The binder covers a patch of an acylphosphatase from a Thermoanaerobaculia bacterium, formed mainly by two helices and a neighbouring loop. Its surface mixes hydrophobic side chains with charged ones. All structures and effects on binding here are computational judgements of a modelled interface, not measurements.

Target sequence: MKTMSYRVTGRVQGVGFRAYVVRLARECGVVGWVRNDPDGTLAAEATGTDAALLSFAAGLRMGPPGAWVETLDAFVLNEVARSPRTDFAVED

Starting nanobody: EVQLVESGGGLVQAGESLRLSCAASGSTSGIAFMGWYRQPPGKQREGVAAISIKGTPHYAESVKGRFAISKANAKNTVYLQMNSLRPEDTAVYYCKVVGGLSDYWGQGTQVTVSS

The predicted pose of the binder on its target:
């Protein structure tokens, strides 16, 4: 299990992206959070298996149909992770 | 790497239907999402529909209820059934495939809906 940090750029706010990410996370089996940041980007953290995190990242790059994703930046926060979270939620 | 072949575009009248297909070949085992975008004349490319490997569909609000996305996993093929077509659906339609680390785009197929 590891924890990844993500930043999504493009037309990614006001397009249903946060709700999309919550559903995506449930489908992939990751826990964590997503939020809109003041600079117009979307930020997320996810904890899961390598396979689940790859699927989660692919879903972020696709985005919901109302969005346009320019870039996805991804960083490893913890290579051996334990998360206190049991869900995936919007954080603002 | 992945190669995409789109087909099914054409000229139709308003109210008619078309079905687009996009077949992926090559290194397809890592495909996680497949979907359709469109670029109307003089406008930016916009998302239309997407489907995950598990078959969960997502639609733009403007096409919900009229378009249906589906896939045939054994063929690595995604379909877009477009019903009740309107002149505003006129666009070049692009297939997009998202793998683990890479995104792939088709070369586009023209859909023209006349009134």
């Amino acid at each position: 299990m590891k924890t990844m940090s993500y930043r999504v750029t493009g037309r990614v706010q006001g397009v249903g992206f946060r709700a999309y990410v919550v559903r995506l996370a449930r489908e992939c089996g990751v826990v964590g959070w997503v939020r809109n940041d003041p600079d117009g980007t979307l930020a997320a953290e996810a904890t899961g298996t390598d396979a689940a995190l790859l699927s989660f990242a692919a879903g972020l790059r696709m985005g919901p149909p109302g969005a346009w994703v320019e870039t996805l930046d991804a960083f490893v926060l913890n290579e051996v992770a334990r998360s206190p979270r049991t869900d995936f939620a919007v954080e603002d | 790497e992945v190669q995409l072949v789109e087909s099914g575009g054409g000229l139709v009248q308003a109210g008619e239907s078309l079905r687009l297909s996009c077949a992926a070949s090559g290194s397809t085992s890592g495909i996680a999402f497949m979907g359709w975008y469109r670029q109307p004349p003089g406008k930016q490319r916009e998302g239309v529909a997407a489907i995950s490997i598990k078959g969960t569909p997502h639609y733009a609000e403007s096409v919900k209820g009229r378009f249906a996305i589906s896939k045939a996993n054994a063929k690595n093929t995604v379909y877009l059934q477009m019903n009740s077509l309107r002149p505003e659906d006129t666009a070049v339609y692009y297939c997009k495939v998202v793998g683990g680390l890479s995104d792939y785009w088709g070369q586009g197929t023209q859909v023209t809906v006349s009134s």

Numbering runs sequentially along each chain, without an antibody scheme. At the outset, binder F33, Y37, A50, K96 and V98 surround target M62, while Y37, R45 and W105 meet target W68. CDR2 hydrogen-bonds to target E27, and CDR3 holds target R61 through hydrogen bonds and a salt bridge. Each candidate carries one or more swaps in the binder and is compared with the parent, the best design so far.

Q: What does G100->S in CDR3 do?

A: Predicted affinity is about the same, and the parent stays. Serine keeps the hydrogen bond that glycine makes to target R61. That bond comes from the binder's backbone, which probably explains why a small added side chain matters little.

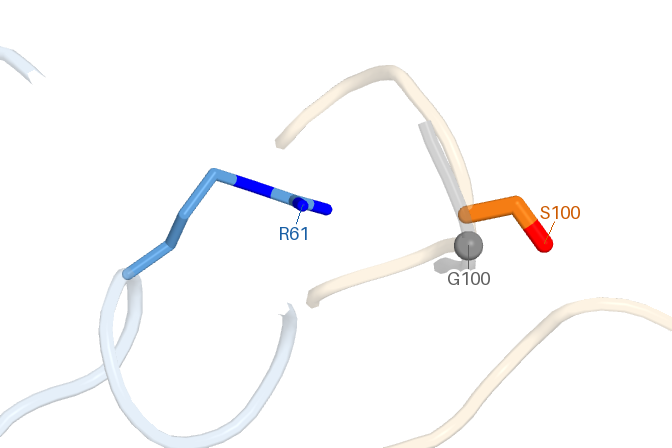
G100->S beside target R61, with the old side chain gray, the new one orange and target residues blue, as in all close-ups. Only one of the repeated predictions is pictured each time, with dashes for its possible hydrogen bonds; the description keeps to bonds found in a majority of the models.

Q: How does F33->L in CDR1 fare?

A: The candidate is predicted to bind worse and is dropped. F33 rests against target L24, A58, G59 and M62, a largely nonpolar patch. Leucine is also hydrophobic but may fit it less well; the candidate cannot be placed reliably enough to tell.

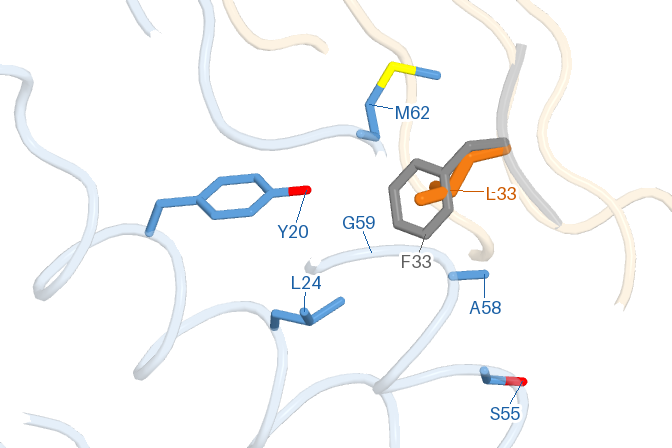
F33->L with target Y20, L24, S55, A58, G59 and M62.

Q: What about F33->Q in CDR1 together with V98->A in CDR3?

A: Predicted affinity is lower, so the parent stands. Both original residues touch target A58 and M62, and V98 also meets target R61. A polar glutamine and a shorter alanine plausibly weaken this hydrophobic cover, but the modelled pose is uncertain and neither swap can be blamed alone.

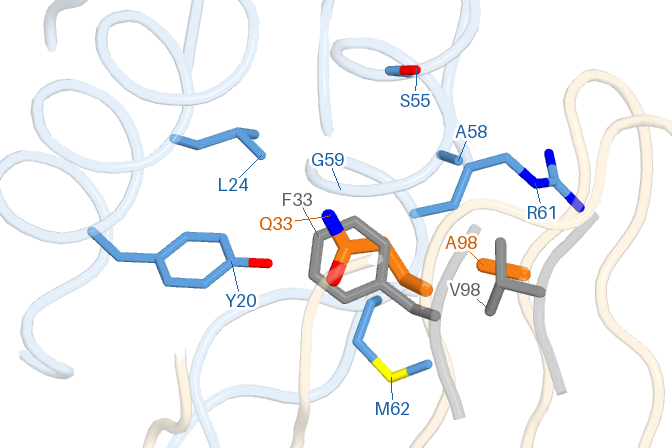
F33->Q and V98->A with target Y20, L24, S55, A58, G59, R61 and M62.

Q: What follows from A32->K in CDR1?

A: This candidate is predicted to bind better and becomes the parent. Alanine only grazes target A58, whereas lysine lies against target L54 and A58. No salt bridge appears, so the gain probably comes from lysine's long hydrocarbon stem covering more of the helix.

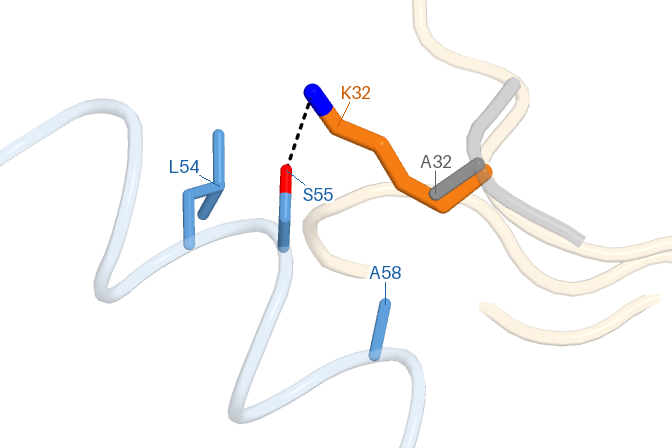
A32->K with target L54, S55 and A58.

Q: How does G99->V in CDR3 compare?

A: Predicted affinity is essentially unchanged, and the swap is not kept. Valine makes no lasting target contact, and the backbone hydrogen bonds from positions 99 and 100 to target R61 disappear. Meanwhile, binder G47 gains a backbone hydrogen bond with target P65, and binder L101 reaches target L72. The gains and losses may cancel.

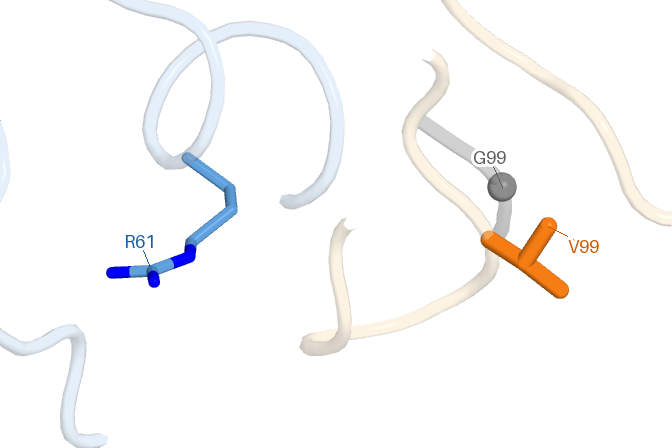
G99->V beside target R61.

Q: What happens with L101->P in CDR3?

A: Predicted affinity falls, and the parent is retained. L101 only brushes target L54 and R61, so lost contact explains little. Proline restricts the backbone and removes its amide hydrogen, which could distort the loop, though there is no dependable pose to confirm this.

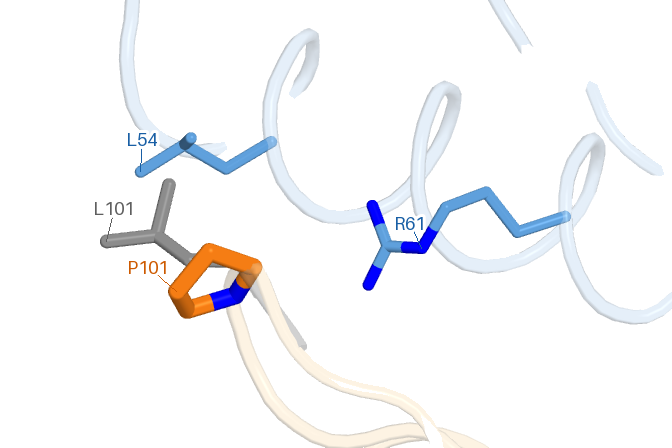
L101->P with target L54 and R61.

Q: What comes of combining G35->N in CDR1 with V98->M and S102->K in CDR3?

A: The candidate is predicted to bind far worse and is discarded. In the parent, V98 sits against target A58, R61 and M62, while G35 skims target M62 and S102 skims target R61. Larger residues might crowd M62, and lysine might repel R61. With no trustworthy pose and the swaps made together, the cause stays open.

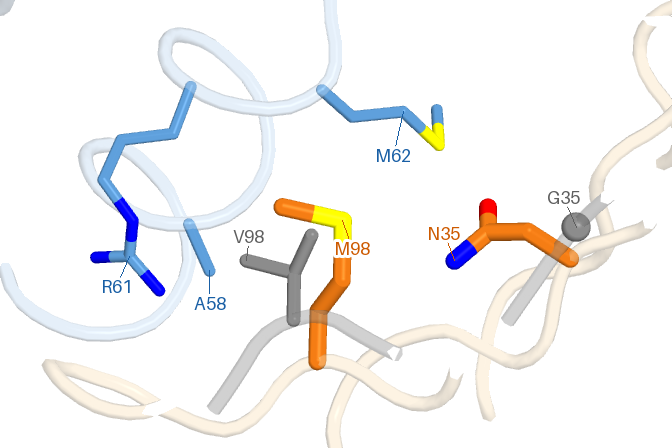
V98->M and G35->N with target A58, R61 and M62.

Q: And F33->G with M34->L, both in CDR1?

A: Predicted affinity is far lower, so neither is carried forward. Glycine removes the ring that covers target L24, A58, G59 and M62. M34 hardly meets target M62, but swapping it could disturb the binder's own core. Either might contribute, and the prediction settles on no clear arrangement.

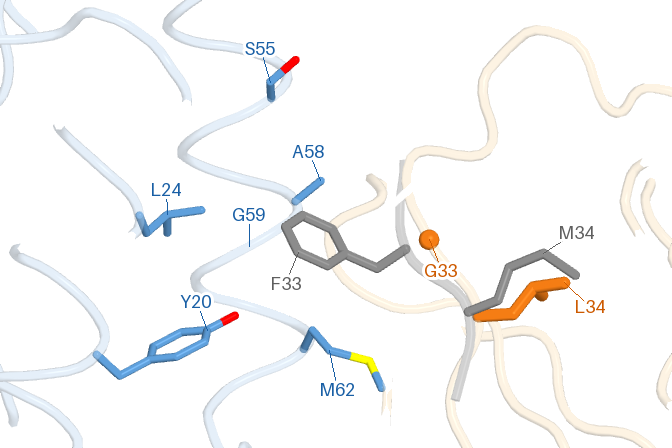
F33->G and M34->L, laid onto the parent's pose, with target Y20, L24, S55, A58, G59 and M62.

Q: What is the effect of H58->F in CDR2?

A: Predicted affinity is higher, and this is the new parent. Histidine leans on target Y20 and P65; phenylalanine keeps those contacts and adds target R23. A slightly larger, less polar ring probably suits a site lined by tyrosine, proline and an arginine side chain.

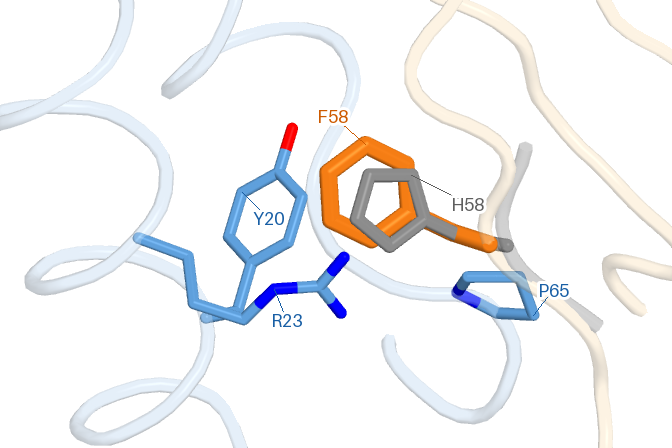
H58->F with target Y20, R23 and P65.

Q: Where does K96->W, at the base of CDR3, lead?

A: The candidate is predicted to bind far worse, leaving the parent in place. K96 runs alongside target M62. A broad, rigid tryptophan may not fit where a slender, flexible lysine does, although no reliable pose shows a clash.

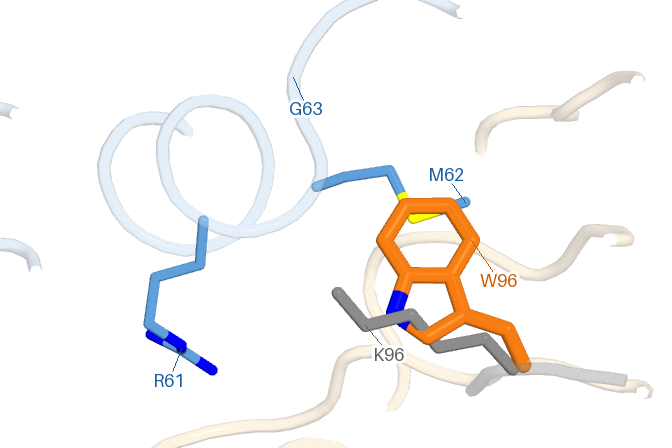
K96->W, laid onto the parent's pose, with target R61, M62 and G63.

Q: What does S52->T in CDR2 bring?

A: Predicted affinity holds about level, and the parent stays. Threonine preserves serine's hydrogen bond to target E27 and also nestles against that residue. The extra methyl group apparently adds too little to matter.

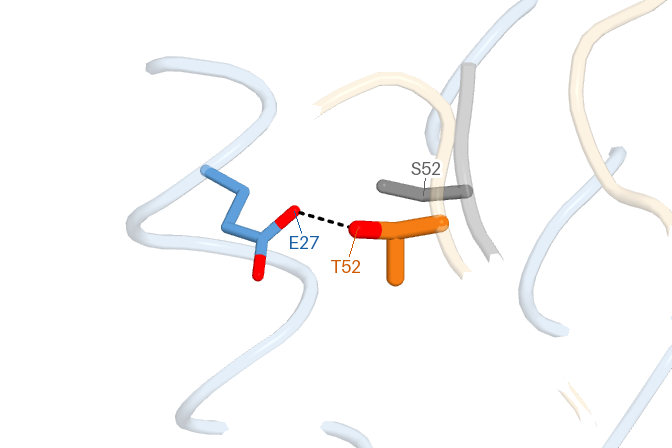
S52->T beside target E27.

Q: How does G35->I in CDR1 turn out?

A: Predicted affinity is far lower, and the swap is rejected. G35 makes only glancing contact with target M62, yet having no side chain may be what leaves room for the methionine. The candidate has no convincing pose, but crowding would also fit the earlier result involving G35->N.

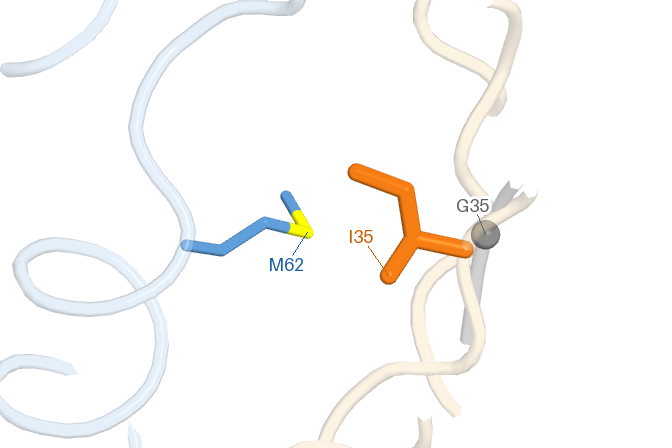
G35->I beside target M62.

Q: What if S52->T in CDR2 is joined by G99->P and G100->F in CDR3?

A: This candidate is predicted to bind worse and is set aside. T52 again bonds to target E27, the backbone hydrogen bonds to target R61 survive, and F100 adds contact with target L54. These contacts do not explain the loss. Since S52->T alone is neutral, strain from replacing the flexible glycines is one possibility.

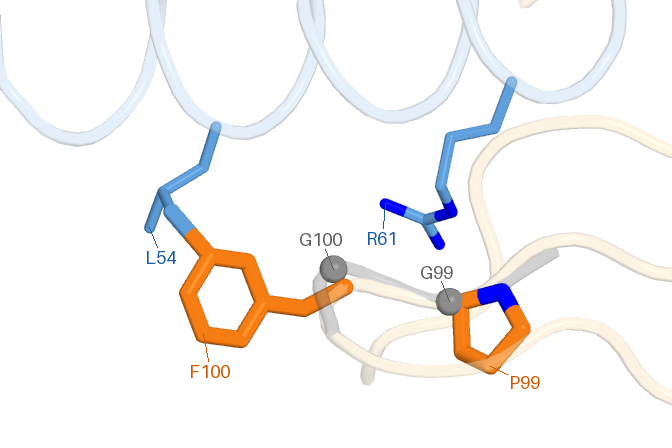
G100->F and G99->P with target L54 and R61.

Q: What results from F33->I in CDR1 with S52->I in CDR2?

A: The candidate is predicted to bind far better and takes over as parent. I33 keeps target G59 and M62 but lets go of target L24 and A58. I52 trades serine's hydrogen bond to target E27 for close contact with target Y20, R23 and E27.

The surroundings adjust too. New hydrogen bonds link binder K32 to target S55, binder G47 to target P65, and the backbone of binder I53 to target E27. Binder K54 loses its bond to E27, while binder A50 and V98 leave target M62 and R61, respectively. A compact residue at 33 and a hydrophobic one at 52 may seat the binder more snugly, but neither swap is tested alone.

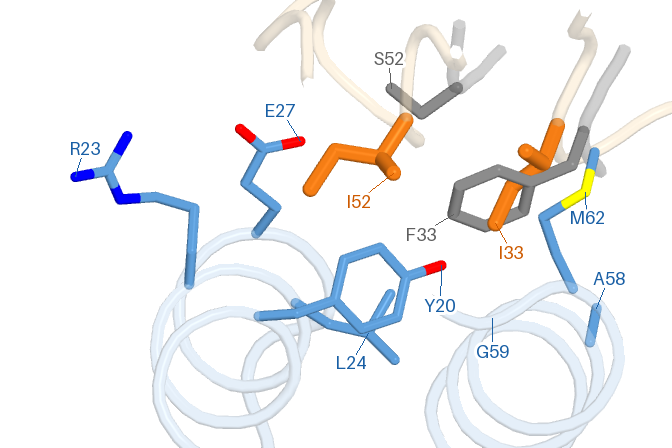
F33->I and S52->I with target Y20, R23, L24, E27, A58, G59 and M62.

Q: How do V98->Y and D103->W in CDR3 perform?

A: Predicted affinity drops a long way, so the parent remains. Y98 keeps target A58 but loses target M62. W103 touches both, at the cost of aspartate's salt bridge with target R61. CDR1 contacts shift and CDR2 gains contact with target E27. The lost charge pairing and the added bulk are both plausible causes.

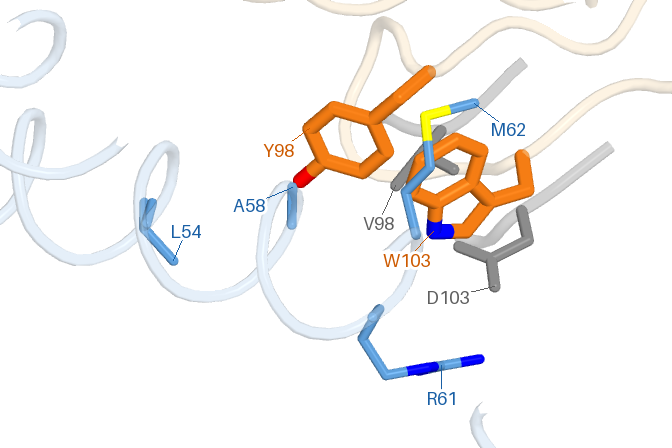
V98->Y and D103->W with target L54, A58, R61 and M62.

Q: What do G99->E, L101->Y and D103->E in CDR3 do together?

A: Predicted affinity is higher, and the candidate becomes the parent. Where leucine only grazes target L54 and R61, Y101 settles among target L54, A57, L72 and A74, a hydrophobic patch between helix and strand. E103 keeps the salt bridge with target R61, while E99 has no persistent target contact.

Positions 99 and 100 lose their backbone bonds to target R61, and binder K32 loses target A58 and its bond to target S55. In exchange, binder I33, I53 and V98 gain contact with target A58, S55 and R61, respectively. The tyrosine's reach is a plausible source of the improvement, though its share is not isolated.

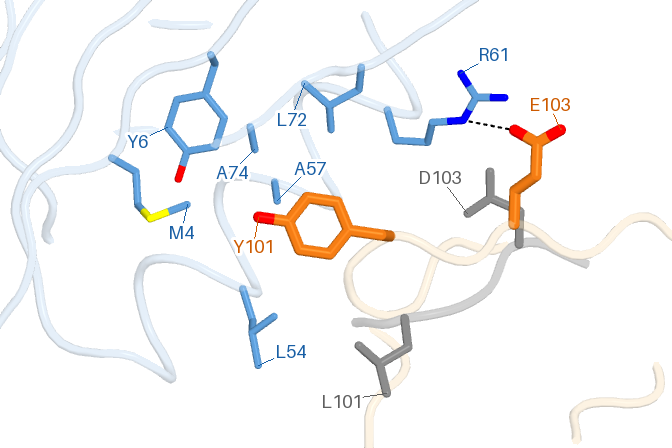
L101->Y and D103->E with target M4, Y6, L54, A57, R61, L72 and A74.

This parent is the best design overall, carrying A32->K, F33->I, S52->I, H58->F, G99->E, L101->Y and D103->E. It is predicted to bind far better than the starting nanobody, with a confidently modelled interface.

Final sequence: EVQLVESGGGLVQAGESLRLSCAASGSTSGIKIMGWYRQPPGKQREGVAAIIIKGTPFYAESVKGRFAISKANAKNTVYLQMNSLRPEDTAVYYCKVVEGYSEYWGQGTQVTVSS

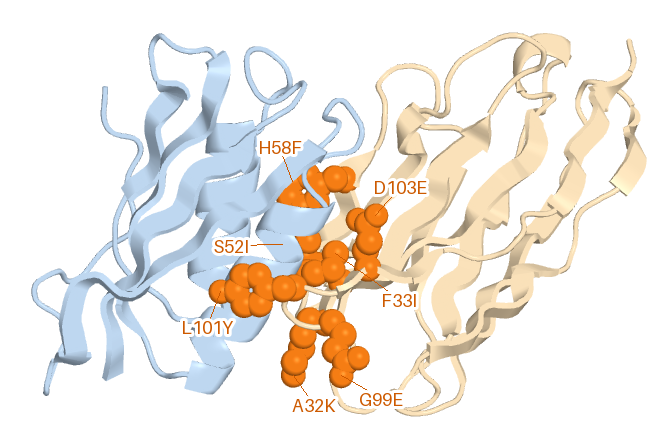
The whole final complex, with the target pale blue, the binder pale orange and side chains that differ from the start as orange spheres.

The predictions favor a closely fitted hydrophobic centre over target A58, G59 and M62, supplied by binder I33 and V98, with slender K96 alongside and glycine at 35. Around it, they favor a long side chain at binder 32, an aromatic ring at 58 against target Y20, R23 and P65, and, in the combinations tried, isoleucine at 52 and tyrosine at 101. An acidic residue at binder 103 pairs with target R61, and CDR2 retains hydrogen bonds to target E27. Binder Y37, R45 and W105 cover target W68 in both the starting and final designs, though no swap tests them.

The predictions disfavor bulk at binder 35 or 96, proline at 101 and leucine at 33. Combinations that put glycine or glutamine at 33, replace V98 or remove the acid at 103 also call for caution. Overall, the modelled target favors hydrophobic side chains shaped to each patch, with room left for its M62 and a negative charge beside its R61.